The target, an Actinomycetes protein containing a prepilin type IV endopeptidase domain: MILEILAIAFFAKIAWYDIRTQMIKNSDLLATGLILLMLYWRNWLISFLNFTIYLMLYFISQRKLGEGDLKLSIICTLPLSSFFQLMHAVTITWLIGGVFALFKPKASFAFAPFMILGTVLAKFSIP

The starting design, an 86-residue minibinder: SPLSSLSEEEKAELIAELTEEIAEQIEIALAYFEEVEDEAAEAIEEAREEHGDEDYSYSYNPPAEGNVLFAVLFLKIHALPSVEAA

This is the structural model for those sequences.
């Protein structure tokens, strides 16, 4: 229970800091990652697949994805236990983020909230 | 559902077509990002100078059209398990 509350708090901290600064603290990533590993280490394959997906997007985009988002992708899907949950999370992230981007076509914006939101929605909507 | 009425041969054909559409979407995205200006590198350098580069990583989304290309990509990829499950 306490670790789950800490994980939620750190996700919120990462999202809020990203909204304010478009930066992600590496120390927050490490702390959140350790908490998520303590809770969800069994799901490491899903986390690795998520990182691989974002690494491919990083290269397809000619490195026009932030390194912070790439680092976040290593840990943010640890709560997900299945490939279907992962695919829903990634699809939700890019669908909502893509729609938001249409309203902000020339402005950079924080992407971590969409990655976290996709994970949360997939975790609680997809069995 | 229309998908559940498909024969195994028809499912295989649909999966092959979706796979080709996914490959085409990746090629479209590659071509787009080859041409688009790379303003992210300048933004990253400015952010690192302002905050230091050891404890911080820049968070950046692709340009709006690039976001849409990736959104479409994942919608197509998401369709594959739905066809296989039907």
């Amino acid at each position: 229970m306490i670790l789950e509350i800490l994980a939620i708090a750190f996700f919120a901290k990462i999202a809020w800091y990203d909204i304010r600064t478009q930066m992600i603290k590496n120390s927050d990533l490490l702390a959140t990652g350790l908490i998520l590993l303590m809770l969800y280490w069994r799901n490491w394959l899903i986390s690795f697949l998520n990182f691989t997906i974002y690494l491919m997007l990083y290269f397809i985009s000619q490195r026009k994805l932030g390194e912070g988002d790439l680092k976040l992708s290593i840990i943010c899907t640890l709560p997900l236990s299945s490939f279907f949950q992962l695919m829903h999370a990634v699809t939700i992230t890019w669908l909502i983020g893509g729609v938001f981007a249409l309203f902000k076509p020339k402005a950079s914006f924080a992407f971590a909230p969409f990655m976290i939101l996709g994970t949360v929605l997939a975790k609680f909507s997809i069995p | 559902s229309p998908l559940s009425s498909l024969s195994e041969e028809e499912k295989a054909e649909l999966i092959a077509e979706l796979t080709e559409e996914i490959a085409e979407q990746i090629e479209i995205a590659l071509a787009y990002f080859e041409e688009v200006e790379d303003e992210a590198a300048e933004a990253i350098e400015e952010a690192r100078e302002e905050h230091g580069d050891e404890d911080y990583s820049y968070s950046y989304n692709p340009p709006a059209e690039g976001n849409v290309l990736f959104a479409v990509l994942f919608l197509k990829i998401h369709a594959l398990p739905s066809v296989e499950a039907a």

The binder's third helix lies across a largely hydrophobic target surface around L57, M87 and W94, while its first helix meets target I60 and K64. A short binder strand and the following loop run past target Q22 to N26 and G66 to D69. All structures and binding effects here are computed rather than measured, and may be mistaken.

I'm worried Y56→I + F74→E might wreck binding. Should I be? Yes, binding is predicted to worsen greatly. Binder Y56, in the strand, rests against target Y17, M23 and K25, and binder F74, in the third helix, nestles among target I53, L57, V90 and W94. The variant cannot be placed reliably. Burying a charge in that greasy patch is a plausible cause, though neither edit is isolated.

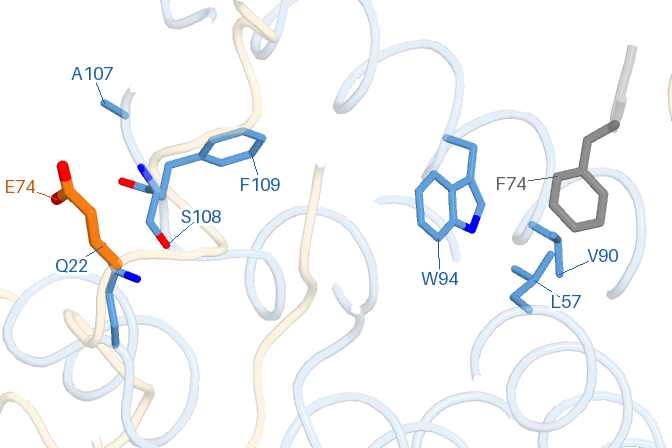
F74→E, overlaid on the earlier pose near target L57, V90 and W94, with the old side chain gray, the new one orange and target residues blue. Dashes in these pictures mark polar contacts in a single prediction; some don't hold up in repeat predictions, and the text doesn't count them.

Can you tell me plainly whether L30→M + F33→L helps or harms binding? It harms predicted binding badly. Both original first-helix residues lean on target I60, and F33 also reaches target S61 and K64. The replacements are hydrophobic too, yet no convincing complex emerges, suggesting that shape matters here.

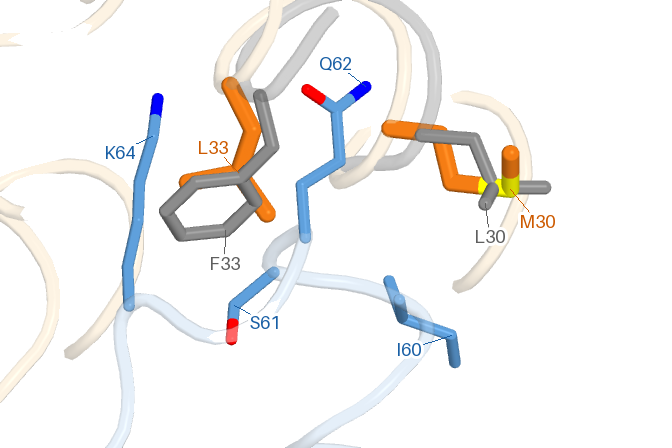
F33→L and L30→M beside target I60, S61 and K64.

What does L30→N + E37→D + D55→S + H78→Y do to binding? It sharply weakens modelled binding. Originally, binder L30 touches target I60, E37 grazes target K64, D55 shares a backbone hydrogen bond with target N26, and H78 hydrogen-bonds to target H88. Without a dependable structure for the variant, the contacts cannot identify a culprit.

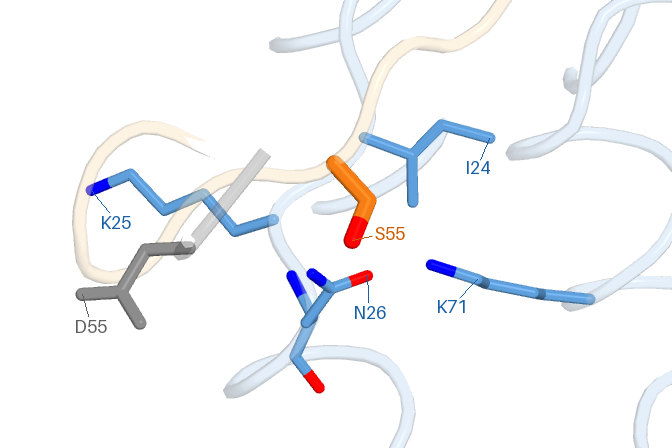
D55→S, overlaid on the earlier pose near target K25 and N26.

Does E34→I + F70→M compromise recognition of the target? Yes, predicted recognition suffers. Binder position 34 only skims the target either way. In the third helix, F70 spans target L57, I60, S61 and W94, whereas methionine keeps only L57 and W94. Binder F33 and V36 also stop resting against target K64. Losing the broad ring may explain the decline.

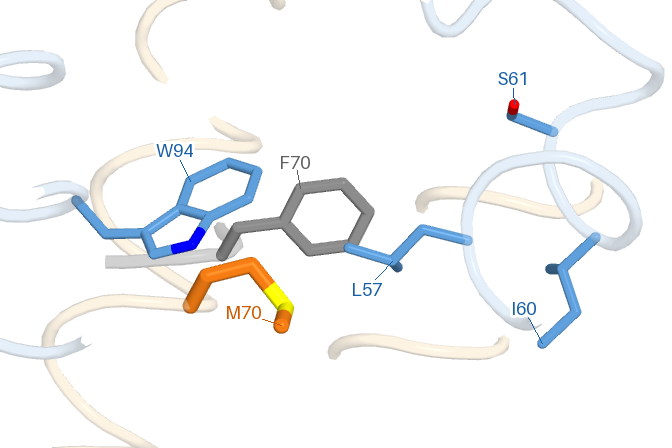
F70→M among target L57, I60, S61 and W94.

Would Y58→F + H78→E likely compromise the binder's hold? Unlikely; the hold is expected to tighten. Binder F58 preserves the tyrosine's contact with target M23 and its backbone bonds to target E67 and G68. In the third helix, E78 gives up target M87 but hydrogen-bonds to T91 and to both the side chain and backbone of H88. That richer polar network may be the gain, although the edits are not separated. Both enter the best design so far.

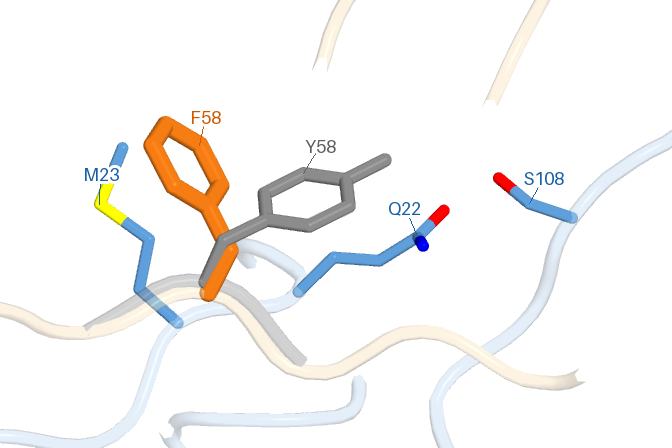
Y58→F near target Q22, M23 and S108.

Please excuse the basic question, but what does E34→W + D55→F + S57→K + N67→M do to affinity? It greatly reduces predicted affinity, leaving the binder's placement uncertain. Binder E34 is peripheral, D55 bonds to the target's backbone, and N67 touches target W94 and A101. The strand's small S57 hydrogen-bonds to target N26 and K71, so a lysine there might crowd the site and repel K71.

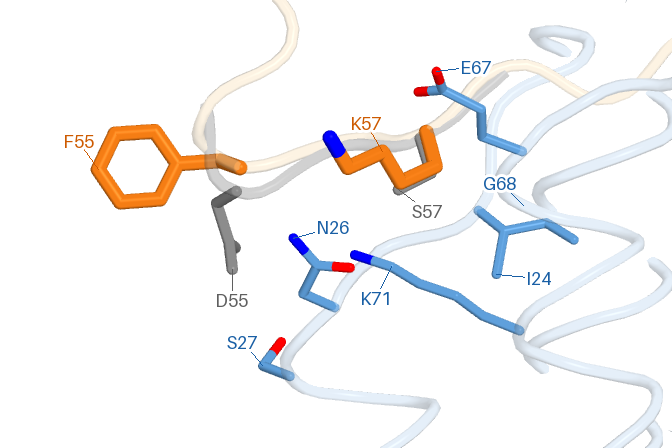
S57→K and D55→F near target I24, N26 and K71.

Should I worry that V36→A + Y60→E might wreck binding? Yes, computed binding is far worse, with no trustworthy pose. Both original loop residues contact target K64, and the backbone of Y60 bonds to target G66 and D69. Glutamate may be unwelcome near the acidic target E67 and D69, though shrinking V36 could contribute.

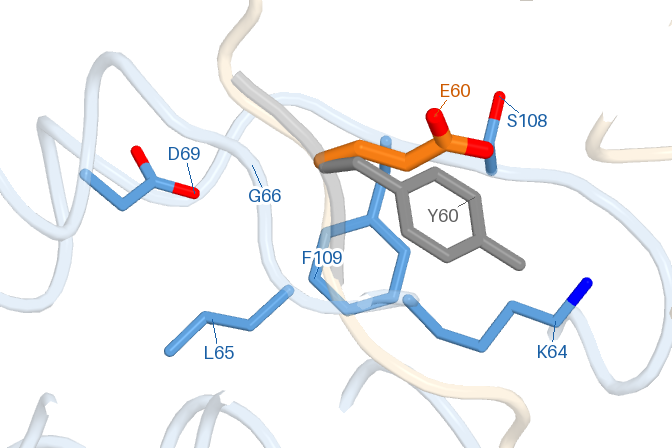
Y60→E near target K64, G66 and D69.

Plainly, does F33→N + N61→A help or harm? It harms predicted binding severely. Binder F33 lies against target S61 and K64, while loop residue N61 meets target F109 and F111. The variant has no reliable arrangement to inspect, but a small polar asparagine is probably a poor substitute for the ring at 33.

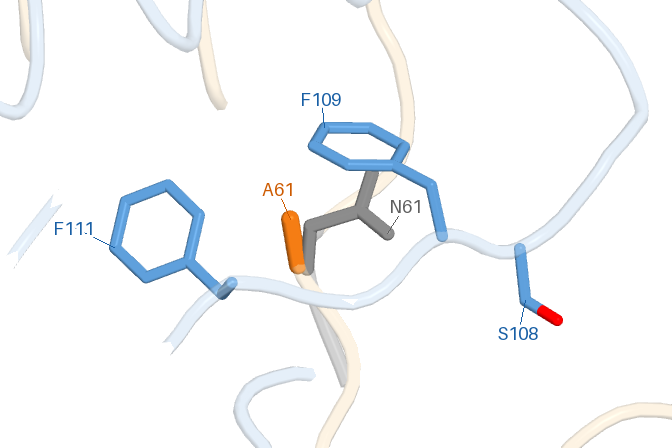
N61→A beside target S108, F109 and F111.

What does E37→P + N67→V do to binding? It weakens it in the prediction. In the third helix, V67 retains target W94 and trades A101 for G98. Loop residue E37 has no steady partner, and proline only brushes target K64. Neighbouring binder D38 loses its K64 contact, and binder S59 loses a hydrogen bond to target F111. Proline may distort the loop, but the pair leaves that unproven.

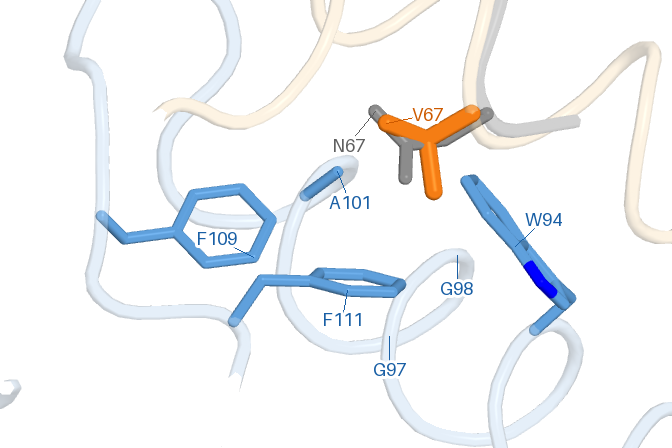
N67→V near target W94, G98 and A101.

Does F33→N + A40→T compromise recognition? Yes, modelled recognition deteriorates greatly, and no credible docking remains. Binder A40, in the second helix, hardly reaches target S108, whereas F33 covers target S61 and K64. Another steep loss involving F33→N strengthens the suspicion that this ring matters.

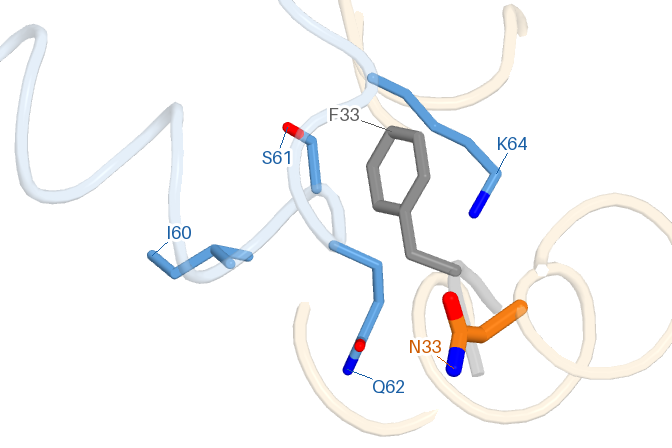
F33→N, overlaid on the earlier pose near target I60, S61 and K64.

Would L30→M + R48→V + N67→Q + I77→V likely loosen the binder's hold? Yes, a looser hold is predicted. Second-helix R48 forms a salt bridge with target E67 that valine cannot replace, and binder M30 only grazes target I60. Binder Q67 keeps target W94 and swaps A101 for F109, while V77 settles against target M87. The losses, which include a backbone bond from binder E54 to target N26, seem to outweigh the gains.

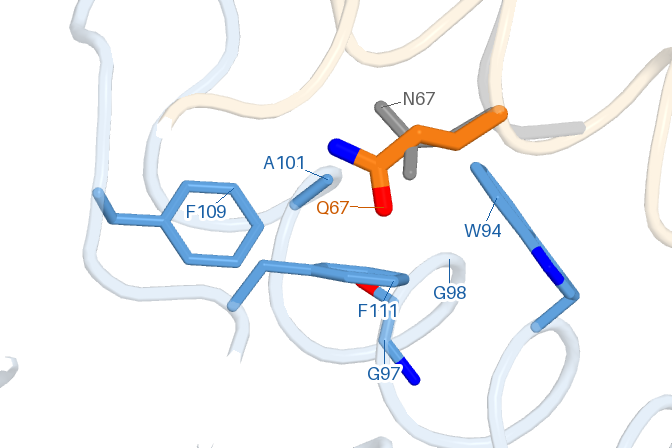
N67→Q near target W94, A101 and F109.

Forgive the basic question, but what does F33→N + D55→N + Y56→D + E78→D do to affinity? Expected affinity falls steeply, and the pose becomes unreliable. The binder loses the rings facing target K64 and Y17, and aspartate at 78 may be too short for target H88 and T91. Binder D55 bonds through its backbone, so its replacement is less suspect. F33→N again clouds any verdict on its companions.

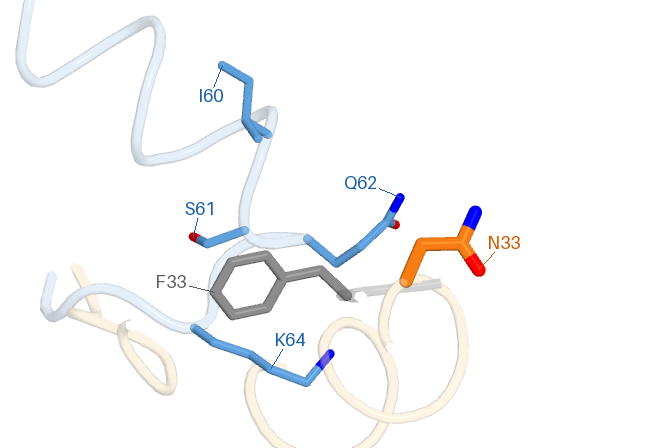
F33→N, superimposed on the earlier pose beside target S61, Q62 and K64.

I'm worried F33→Y + V36→F might wreck binding. Should I be? Yes, predicted binding is much worse, with no well-defined complex. Binder F33 and V36 both sit against target K64. Adding a hydroxyl to one and a bulky ring to the other may overcrowd that corner.

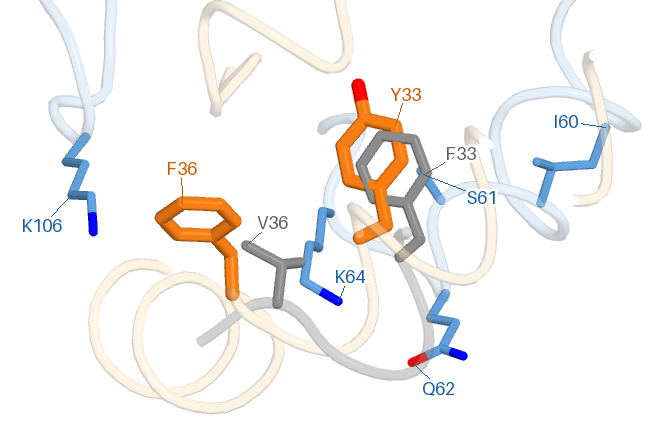
F33→Y and V36→F around target I60, S61 and K64.

In plain terms, does L30→I + Y56→E + N61→A + P81→L help or harm? It helps predicted binding. Binder I30 keeps target I60. E56 still lies along target Y17, M23 and K25 and adds a hydrogen bond to Y17. A61 retains target F109 and F111 and gains a backbone bond to F109. In the third helix, L81 meets target F83 and M87, where proline touches F84. These gains apparently outweigh a lost bond from binder E78 to target T91, and all four edits are kept. N61→A is evidently tolerated here, pointing further toward F33→N in their earlier pairing.

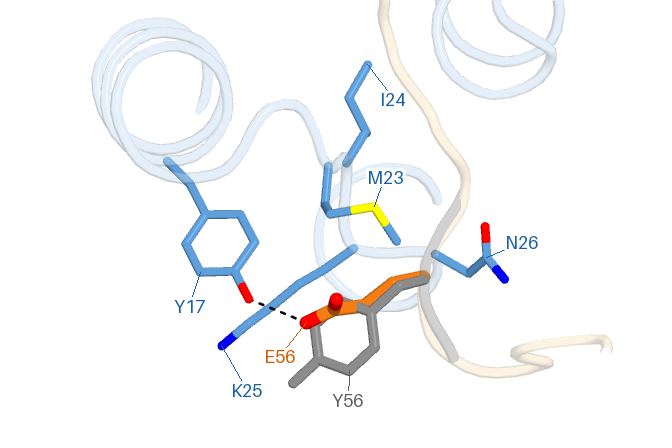
Y56→E beside target Y17, M23 and K25.

What does I26→V + S57→G + A64→T + E78→P do to binding? It greatly weakens computed binding. Binder G57 keeps the backbone pairing with target I24 but loses serine's bonds to N26 and K71. Binder P78 forfeits the bonds to target H88 and may disturb its own helix. Position 26 remains marginal, and T64 adds target L102, so the lost polar contacts are the likelier explanation.

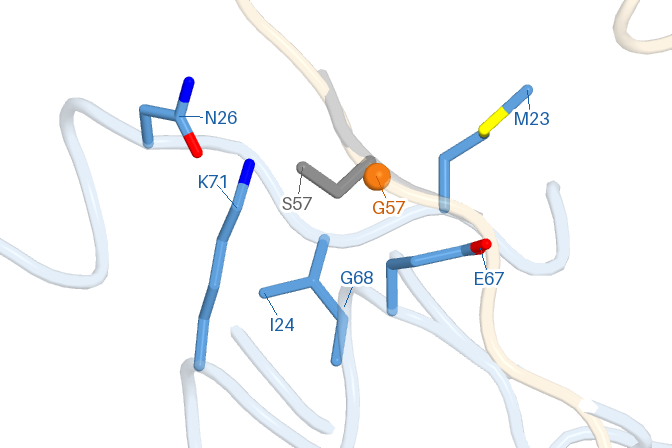
S57→G near target I24, N26 and K71.

Does Y60→K + N67→V compromise recognition? No, predicted recognition improves, and both edits are kept. Binder K60 sheds the tyrosine's packing but preserves the backbone bonds to target G66 and D69, and hydrogen-bonds to the backbone of target K64 instead of R63. Its positive charge may suit this neighbourhood better than glutamate's negative one. Binder V67 leaves target A101 and fits against W94, G97 and G98, while binder E78 regains its bond to target T91. Valine's presence here suggests that E37→P drives the loss in their earlier pairing.

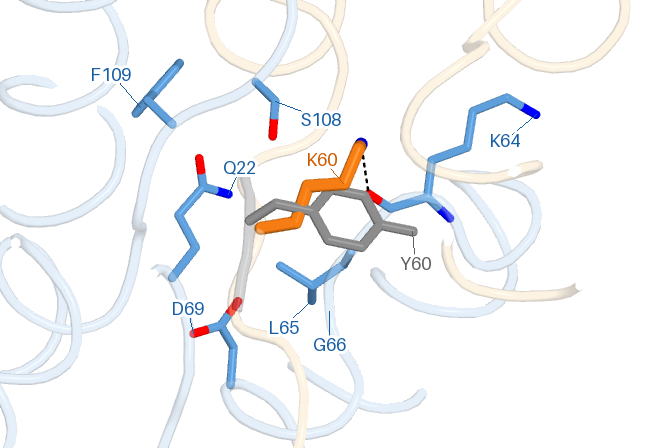
Y60→K near target K64, G66 and D69.

The best design overall, predicted to bind far better than the start, carries L30→I + Y56→E + Y58→F + Y60→K + N61→A + N67→V + H78→E + P81→L: SPLSSLSEEEKAELIAELTEEIAEQIEIAIAYFEEVEDEAAEAIEEAREEHGDEDESFSKAPPAEGVVLFAVLFLKIEALLSVEAA

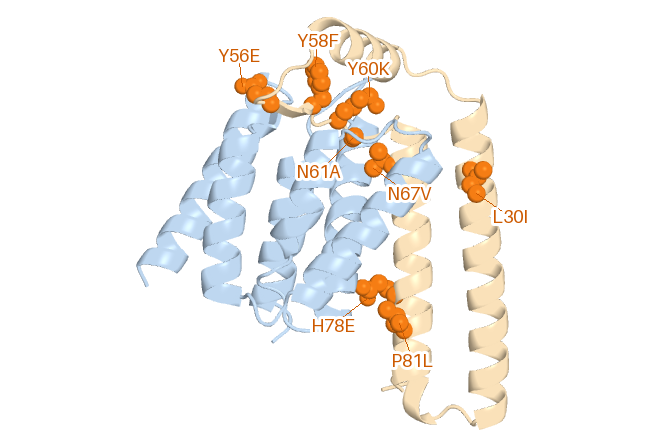
The final complex, with the target pale blue, the binder pale orange and the side chains that differ from the start as orange spheres.

Because every trial combines edits, individual preferences remain inferences. The predictions favor a hydrophobic binder helix against the target's W94 surface, with phenylalanines at 70 and 74, compact valine at 67 and leucine at 81, plus a glutamate at 78 that reaches target H88 and T91. They favor backbone hydrogen bonding along binder 55 to 61, supported by small serines at 57 and 59, glutamate at 56, an aromatic ring at 58, lysine at 60 and alanine at 61. They also favor keeping binder F33 against target S61 and K64, and binder R48 paired with target E67. They disfavor replacing F33 or crowding its corner, charge at 74, acid at 60, glycine or lysine at 57, and proline at 37 or 78.